# Editing a minibinder against the UPF0235 protein H2LOC_003170

A histidine on a loop marks the binding site of our target, the UPF0235 protein H2LOC_003170 from Methylocystaceae. Around it lie strands, helices and another loop bearing an aspartate and a glycine.

Target: MAEPQAAWIAESDGVALWLRLTPKGGRDALEGVEQLSDGRSVVKARVRAAPEDGRANAALVELVAKALDTSKSAVSVVGGHTSRVKKLFIAGDAARIVKALAARLTPENH

Starting minibinder: QRLSETARILIQNFANHLRYEMRQFAKRGPGLAAFAAEQRRVVAEVRRLARQDLKSPRSLRAFERVIEGVSREVLARYEAELRRAAQ

Folding the sequences together gives this model.
């Protein structure tokens, strides 16, 4: 069964990505795709950083940049700055970014 | 006046968020007033975040000056794009 809504969407200059972030989570990790109760899919993420939203956001930007092998300046929070569910934009080659996200976060069902 | 690394990251994210919103608004064609209203909402959110994370009054004042400057620059760019599109 295909997901009705994806956690990321290709755009002309990059990829929009939705995450649920847990601060003070014991480690910095992207933990796969989960479906929220309203049907949206998000990437589950955690960071060690303190619960202050700015520090958690900065740690999240660094985590995503490292995971996608891109610069921190290419990754931005573009919605939900003080929310656990955040929208990010990753600037760059959308096809490469989508491939990297899928390889890390959505094992294929066969 | 020196800004913390957290403040620099917040400013970069704020600028990128406003530029992202400008591109989305340009696709739909809303006027400057609608974009300015959305910009005010983003600024308010970022101010709350900065007050949470930046403890010194000096750092907060420096942050406020920078986000005001970025806000003016982005609004001017959007206005210029609307003018060009109207030709």
């Amino acid at each position: 069964m295909a997901e009705p809504q994806a956690a990321w969407i290709a755009e002309s200059d990059g990829v929009a990505l939705w995450l649920r972030l847990t601060p003070k989570g014991g480690r910095d990790a992207l933990e796969g795709v989960e479906q929220l109760s309203d049907g949206r899919s998000v990437v589950k993420a955690r960071v060690r950083a303190a619960p202050e939203d700015g520090r958690a956001n900065a740690a999240l930007v660094e985590l995503v940049a490292k995971a996608l092998d891109t610069s921190k300046s290419a990754v931005s929070v573009v919605g939900g700055h003080t929310s656990r569910v955040k929208k990010l934009f990753i600037a760059g080659d959308a096809a490469r970014i989508v491939k990297a996200l899928a390889a890390r976060l959505t094992p294929e069902n066969h | 006046q020196r800004l913390s690394e957290t403040a620099r990251i917040l400013i970069q994210n704020f600028a990128n968020h406003l530029r992202y919103e400008m591109r989305q608004f340009a696709k739909r064609g809303p006027g400057l007033a609608a974009f300015a209203a959305e910009q005010r909402r983003v600024v308010a959110e970022v101010r709350r975040l900065a007050r949470q994370d930046l403890k010194s009054p000096r750092s907060l004042r420096a942050f406020e000056r920078v986000i005001e400057g970025v806000s003016r620059e982005v609004l001017a760019r959007y206005e210029a794009e609307l003018r060009r599109a109207a030709q």

Every structure and change in binding described here is computed rather than measured. The binder meets the target with two helices, and each mutant is built from the running best and compared with it. Edits always name binder residues.

## 1. I9N + N16D

On helix 1, binder I9 rests against target A58, and binder N16 hydrogen-bonds to target S76. The mutant is a far poorer predicted binder, with no reliable pose. Lost nonpolar contact or the new charge could be responsible.

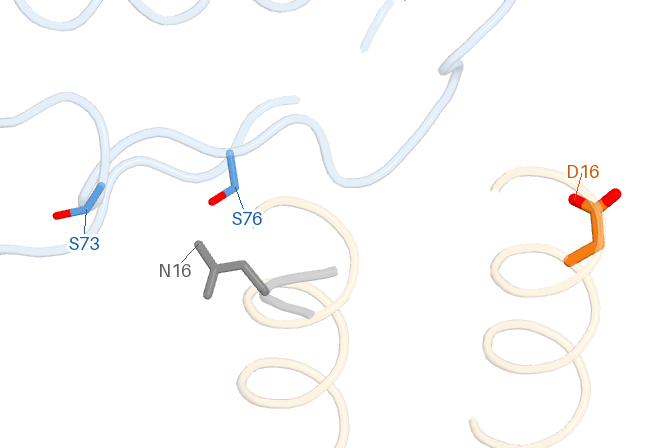
N16D overlaid on the earlier pose, with the old side chain gray, the new one orange, and target S73 and S76 blue. Dashes in these pictures mark polar contacts in a single prediction; some don't hold up in repeat predictions, and the text doesn't count them.

## 2. Y20F + R23H + D53Q

Binder Y20 lies against target V78 and F89 and hydrogen-bonds to target E11 and K87. Binder R23 grazes target D13 and F89, while binder D53, on helix 2, bonds to the backbone of target G54 and R55. The calculation strongly disfavors the mutant and cannot place it confidently. Phenylalanine lacks tyrosine's bonding hydroxyl, one possible cause among three edits.

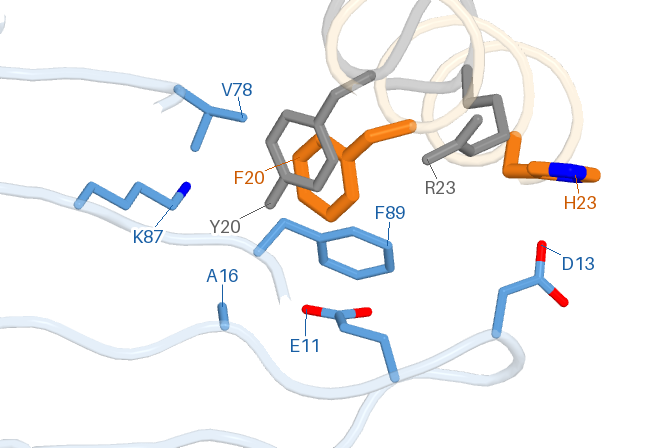
Y20F + R23H near target E11, D13, V78, K87 and F89.

## 3. Y20W + L49W

Tryptophan replaces both that tyrosine and binder L49, which touches target D53, G54 and H81 from helix 2. The predicted loss is large and the pose uncertain. The bulkier rings may not fit.

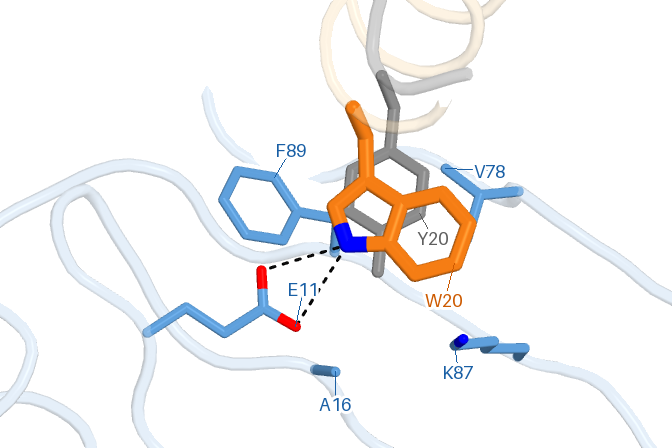
Y20W beside target E11, V78, K87 and F89.

## 4. R23N + D53H

These edits replace binder R23, at the rim near target D13, and binder D53, which bonds to the target backbone. The modelled interaction gets weaker, and no dependable pose emerges. Histidine may accept backbone hydrogen bonds less well than a carboxylate.

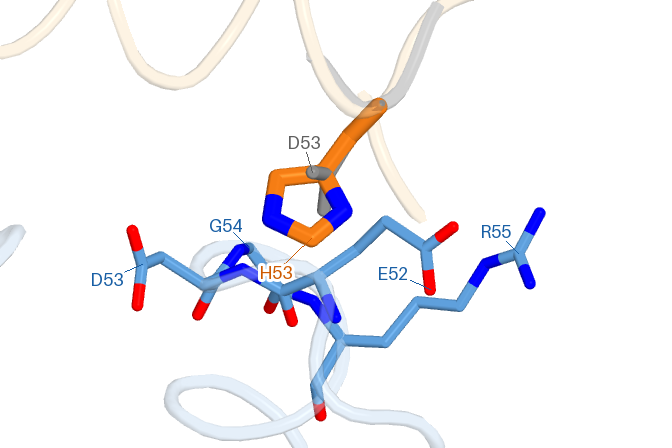
D53H overlaid on the earlier pose, near target E52, D53, G54 and R55.

## 5. N13D + E45P

Both old residues hydrogen-bond to backbone: binder N13 at target V77, binder E45 at target H81 and T82. The mutant is heavily disfavored by the calculation, its placement unresolved. Aspartate lacks asparagine's hydrogen-bond donor, and proline may distort helix 2.

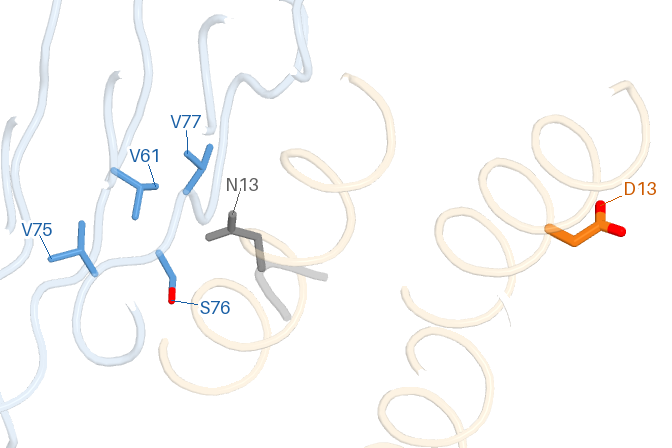
N13D overlaid on the earlier pose, near target V61, V75, S76 and V77.

## 6. Q1G + E45T

Binder Q1 has no lasting target contact, whereas binder E45 bonds to the target's H81 loop. The result is a predicted gain and a new running best.

Binder T45 touches target H81 without glutamate's hydrogen bonds. Binder E5 gains a salt bridge to target K72, and binder T6 meets target R55, although binder H17 and D53 each lose a hydrogen bond. The shorter threonine may let the helices settle differently, but neither edit is tested alone.

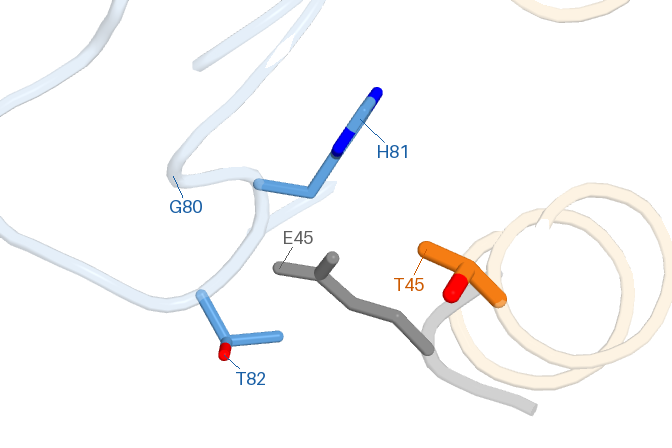
E45T beside target G80, H81 and T82.

## 7. R51A + K55R

Neither binder R51, on helix 2, nor binder K55, in the following loop, steadily touches the target. The modelled interaction gets stronger, and both edits carry forward. The new residues make no steady contact either, but binder D53 gains a salt bridge to target R55, suggesting an indirect effect.

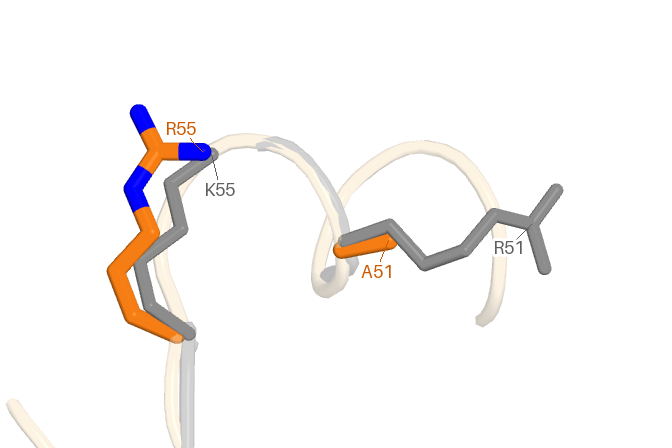
R51A + K55R, with no target residue near enough to draw.

## 8. E5T + L10K

Binder E5 pairs with target K72 while lying near the like-charged target E62; binder L10 touches target G54. A large predicted loss follows. Binder K10 adds a hydrogen bond to the backbone of target D53, but binder T5 loses the salt bridge, and several contacts shift elsewhere. Losing that bridge or partly burying lysine's charge may outweigh the new bond.

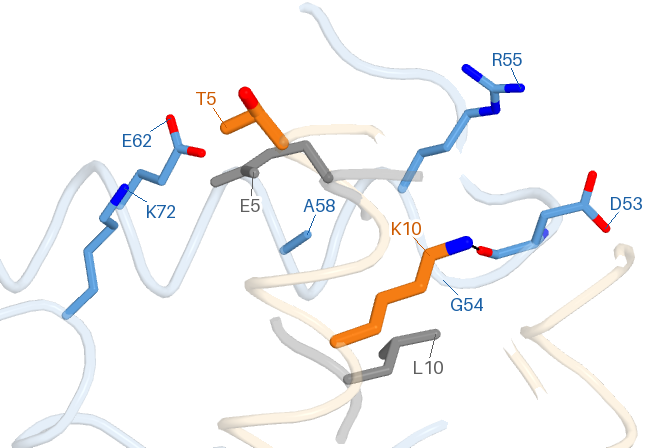
E5T + L10K near target D53, G54, E62 and K72.

## 9. E5N + T6Q + I9R

Binder E5 pairs with target K72, binder T6 touches target R55, and binder I9 nestles among target A58, V61 and E62. This is a much poorer predicted binder, lacking a trustworthy pose. Arginine probably suits the largely nonpolar patch badly, and asparagine cannot form a salt bridge.

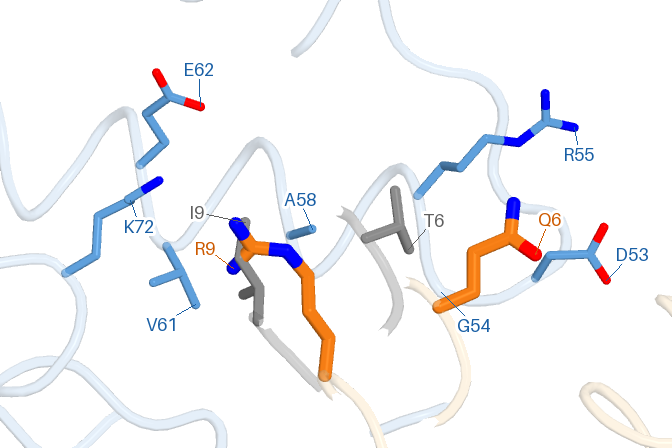
T6Q + I9R near target R55, A58, V61 and E62.

## 10. F14Y + Q52R + R55K

Binder F14 and R55 have no steady target contact. Binder Q52 touches target E52 and bonds to the backbone of target D53 and G54. The modelled interaction gets much stronger, making this the running best.

The restored binder K55 now forms a salt bridge with target D53, while binder R52 only skims the target and binder Y14 makes no steady contact. Binder I9 reaches target K72, and binder L10 reaches target A58. The bridge between binder D53 and target R55 disappears. Releasing glutamine's bonds may allow a better overall fit, though no single edit can take credit.

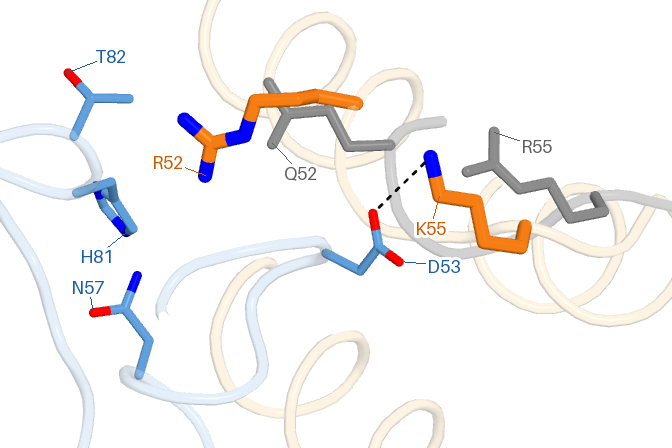
Q52R + R55K near target D53, N57, H81 and T82, with the old binder overlaid on the new pose.

## 11. E21D + K55R

Binder E21 brushes target V78, and binder K55 pairs with target D53. Predicted binding is essentially unchanged, so the running best stays. Both contacts persist, suggesting that either positive side chain serves at position 55.

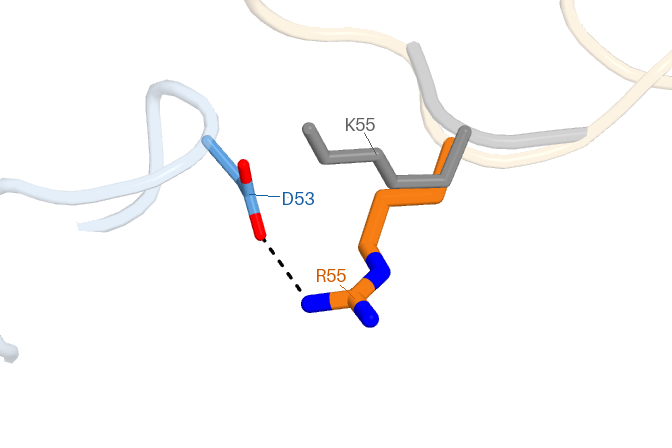
K55R beside target D53.

## 12. L10Q + N16H

Binder L10 covers target G54 and A58; binder N16 hydrogen-bonds to target S76 and the backbone of target S73. The calculation strongly disfavors the pair and leaves the pose in doubt. Histidine may be unable to reproduce asparagine's two bonds, though the glutamine could also contribute.

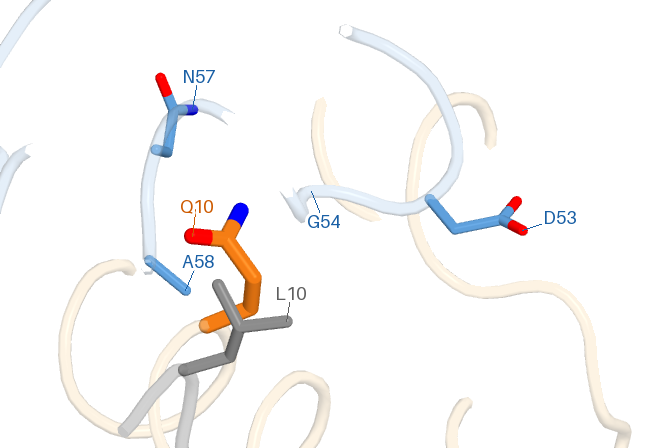
L10Q near target D53, G54, N57 and A58.

## 13. L10N + L49H + R52S

Binder L10 sits on target G54 and A58, binder L49 leans on target H81, and binder R52 grazes target D53 and T82. The prediction hardly moves, and the edits are not kept. Binder N10 bonds to the backbone of target G54, and binder H49 still touches target H81. Arginine at position 52 appears dispensable.

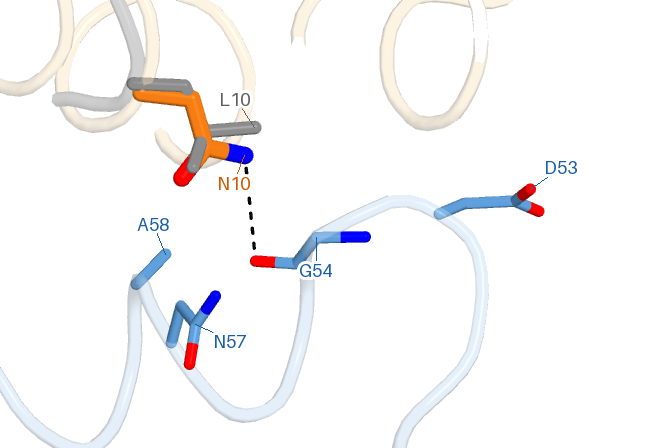
L10N near target D53, G54, N57 and A58.

## 14. H17N + E21M

Binder H17 bonds to the backbone of target V78 and lies against target V78 and H81; binder E21 makes only a glancing contact. Predicted binding falls sharply, with no reliable pose. Asparagine may be too short to replace the ring, but methionine's role is not separated out.

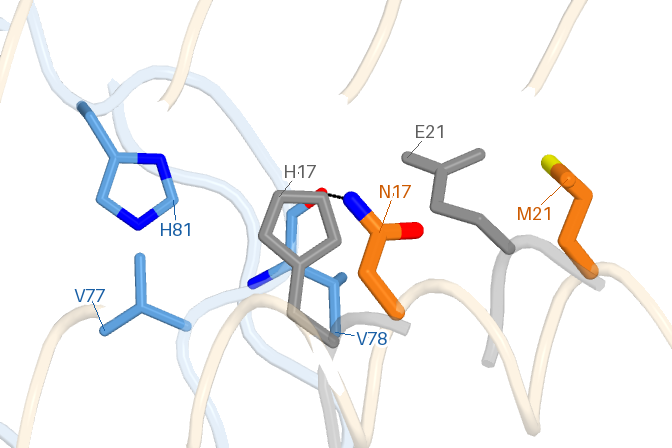
H17N + E21M near target V77, V78 and H81.

## 15. L10M + D53E

Binder L10 touches target G54 and A58, and binder D53 bonds to the backbone of target G54. The mutant is a comparable predicted binder, leaving the running best in place. Binder M10 touches target N57 and A58, while binder E53 hydrogen-bonds to target N57. The longer side chains seem to trade old contacts for similar ones.

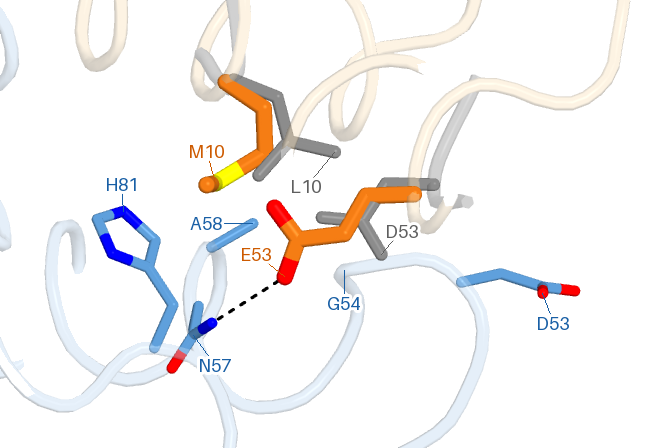
L10M + D53E near target D53, G54, N57 and A58.

## 16. I9V + E21Q

Binder I9 contacts target A58, V61, E62 and K72, and binder E21 just reaches target V78. The modelled interaction stays about as strong, and neither edit carries forward. Valine keeps target A58 and V61, and glutamine bonds to the backbone of target V78. The nonpolar contacts may suffice, or the new bond may offset a loss.

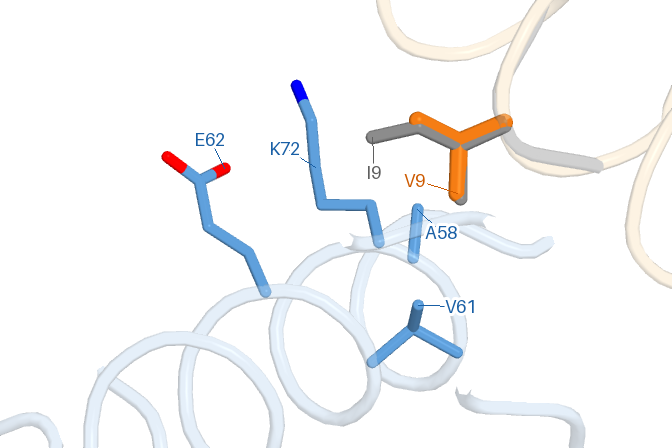
I9V among target A58, V61, E62 and K72.

## 17. L10A + N13L

Binder L10 rests on target G54 and A58; binder N13 lies along target S76 and V77, bonding to the latter's backbone. The predicted loss is large, and the binder cannot be placed with confidence. Leucine's side chain cannot make that bond and alanine covers less surface, so either may be the cause.

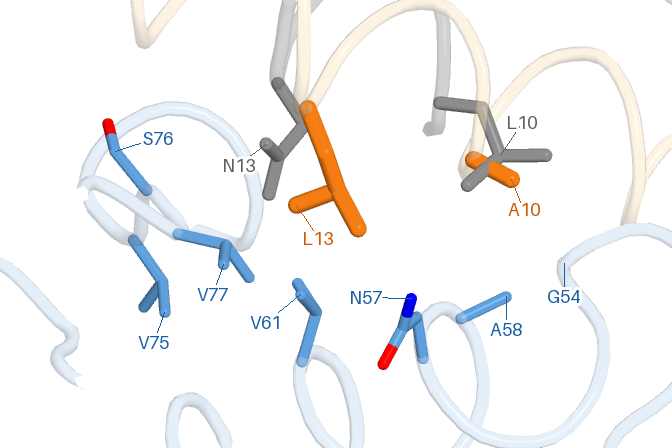
L10A + N13L near target G54, A58, S76 and V77.

## The best design and what the target wants

Mutant 10 is the overall best, a far better predicted binder than the start, with a confidently modelled interface. It carries Q1G + F14Y + E45T + R51A + Q52R. None of these residues makes a firm target contact, so direct contacts do not explain their benefit.

Final design: GRLSETARILIQNYANHLRYEMRQFAKRGPGLAAFAAEQRRVVATVRRLAARDLKSPRSLRAFERVIEGVSREVLARYEAELRRAAQ

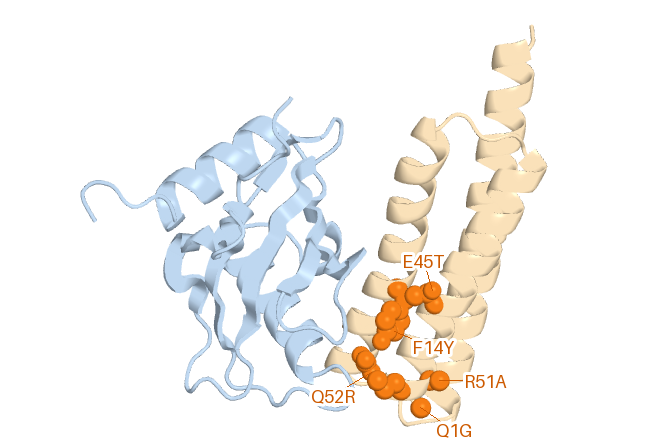
The final complex, with the target pale blue, the binder pale orange and side chains that differ from the start as orange spheres.

The predictions favor an interface carried mainly by helix 1. They favor a branched nonpolar residue at binder position 9 against target A58 and V61, and binder N13, N16 and H17 hydrogen-bonding along target S73 to V78. Binder Y20 supplies a ring for target V78 and F89 and a hydroxyl for target E11 and K87. Around this core, binder E5, R23 and K55 pair with target K72, D13 and D53, respectively. On helix 2, leucine or histidine at binder position 49 suits target H81, and an acidic residue at binder position 53 suits the target's G54 loop.

Binder position 10 accepts leucine, methionine or asparagine in the combinations tried. The calculation disfavors mutants that make position 9 polar, replace binder E5, N13, N16, H17 or Y20, or put proline at position 45. Because every mutant combines edits, these preferences remain inferences.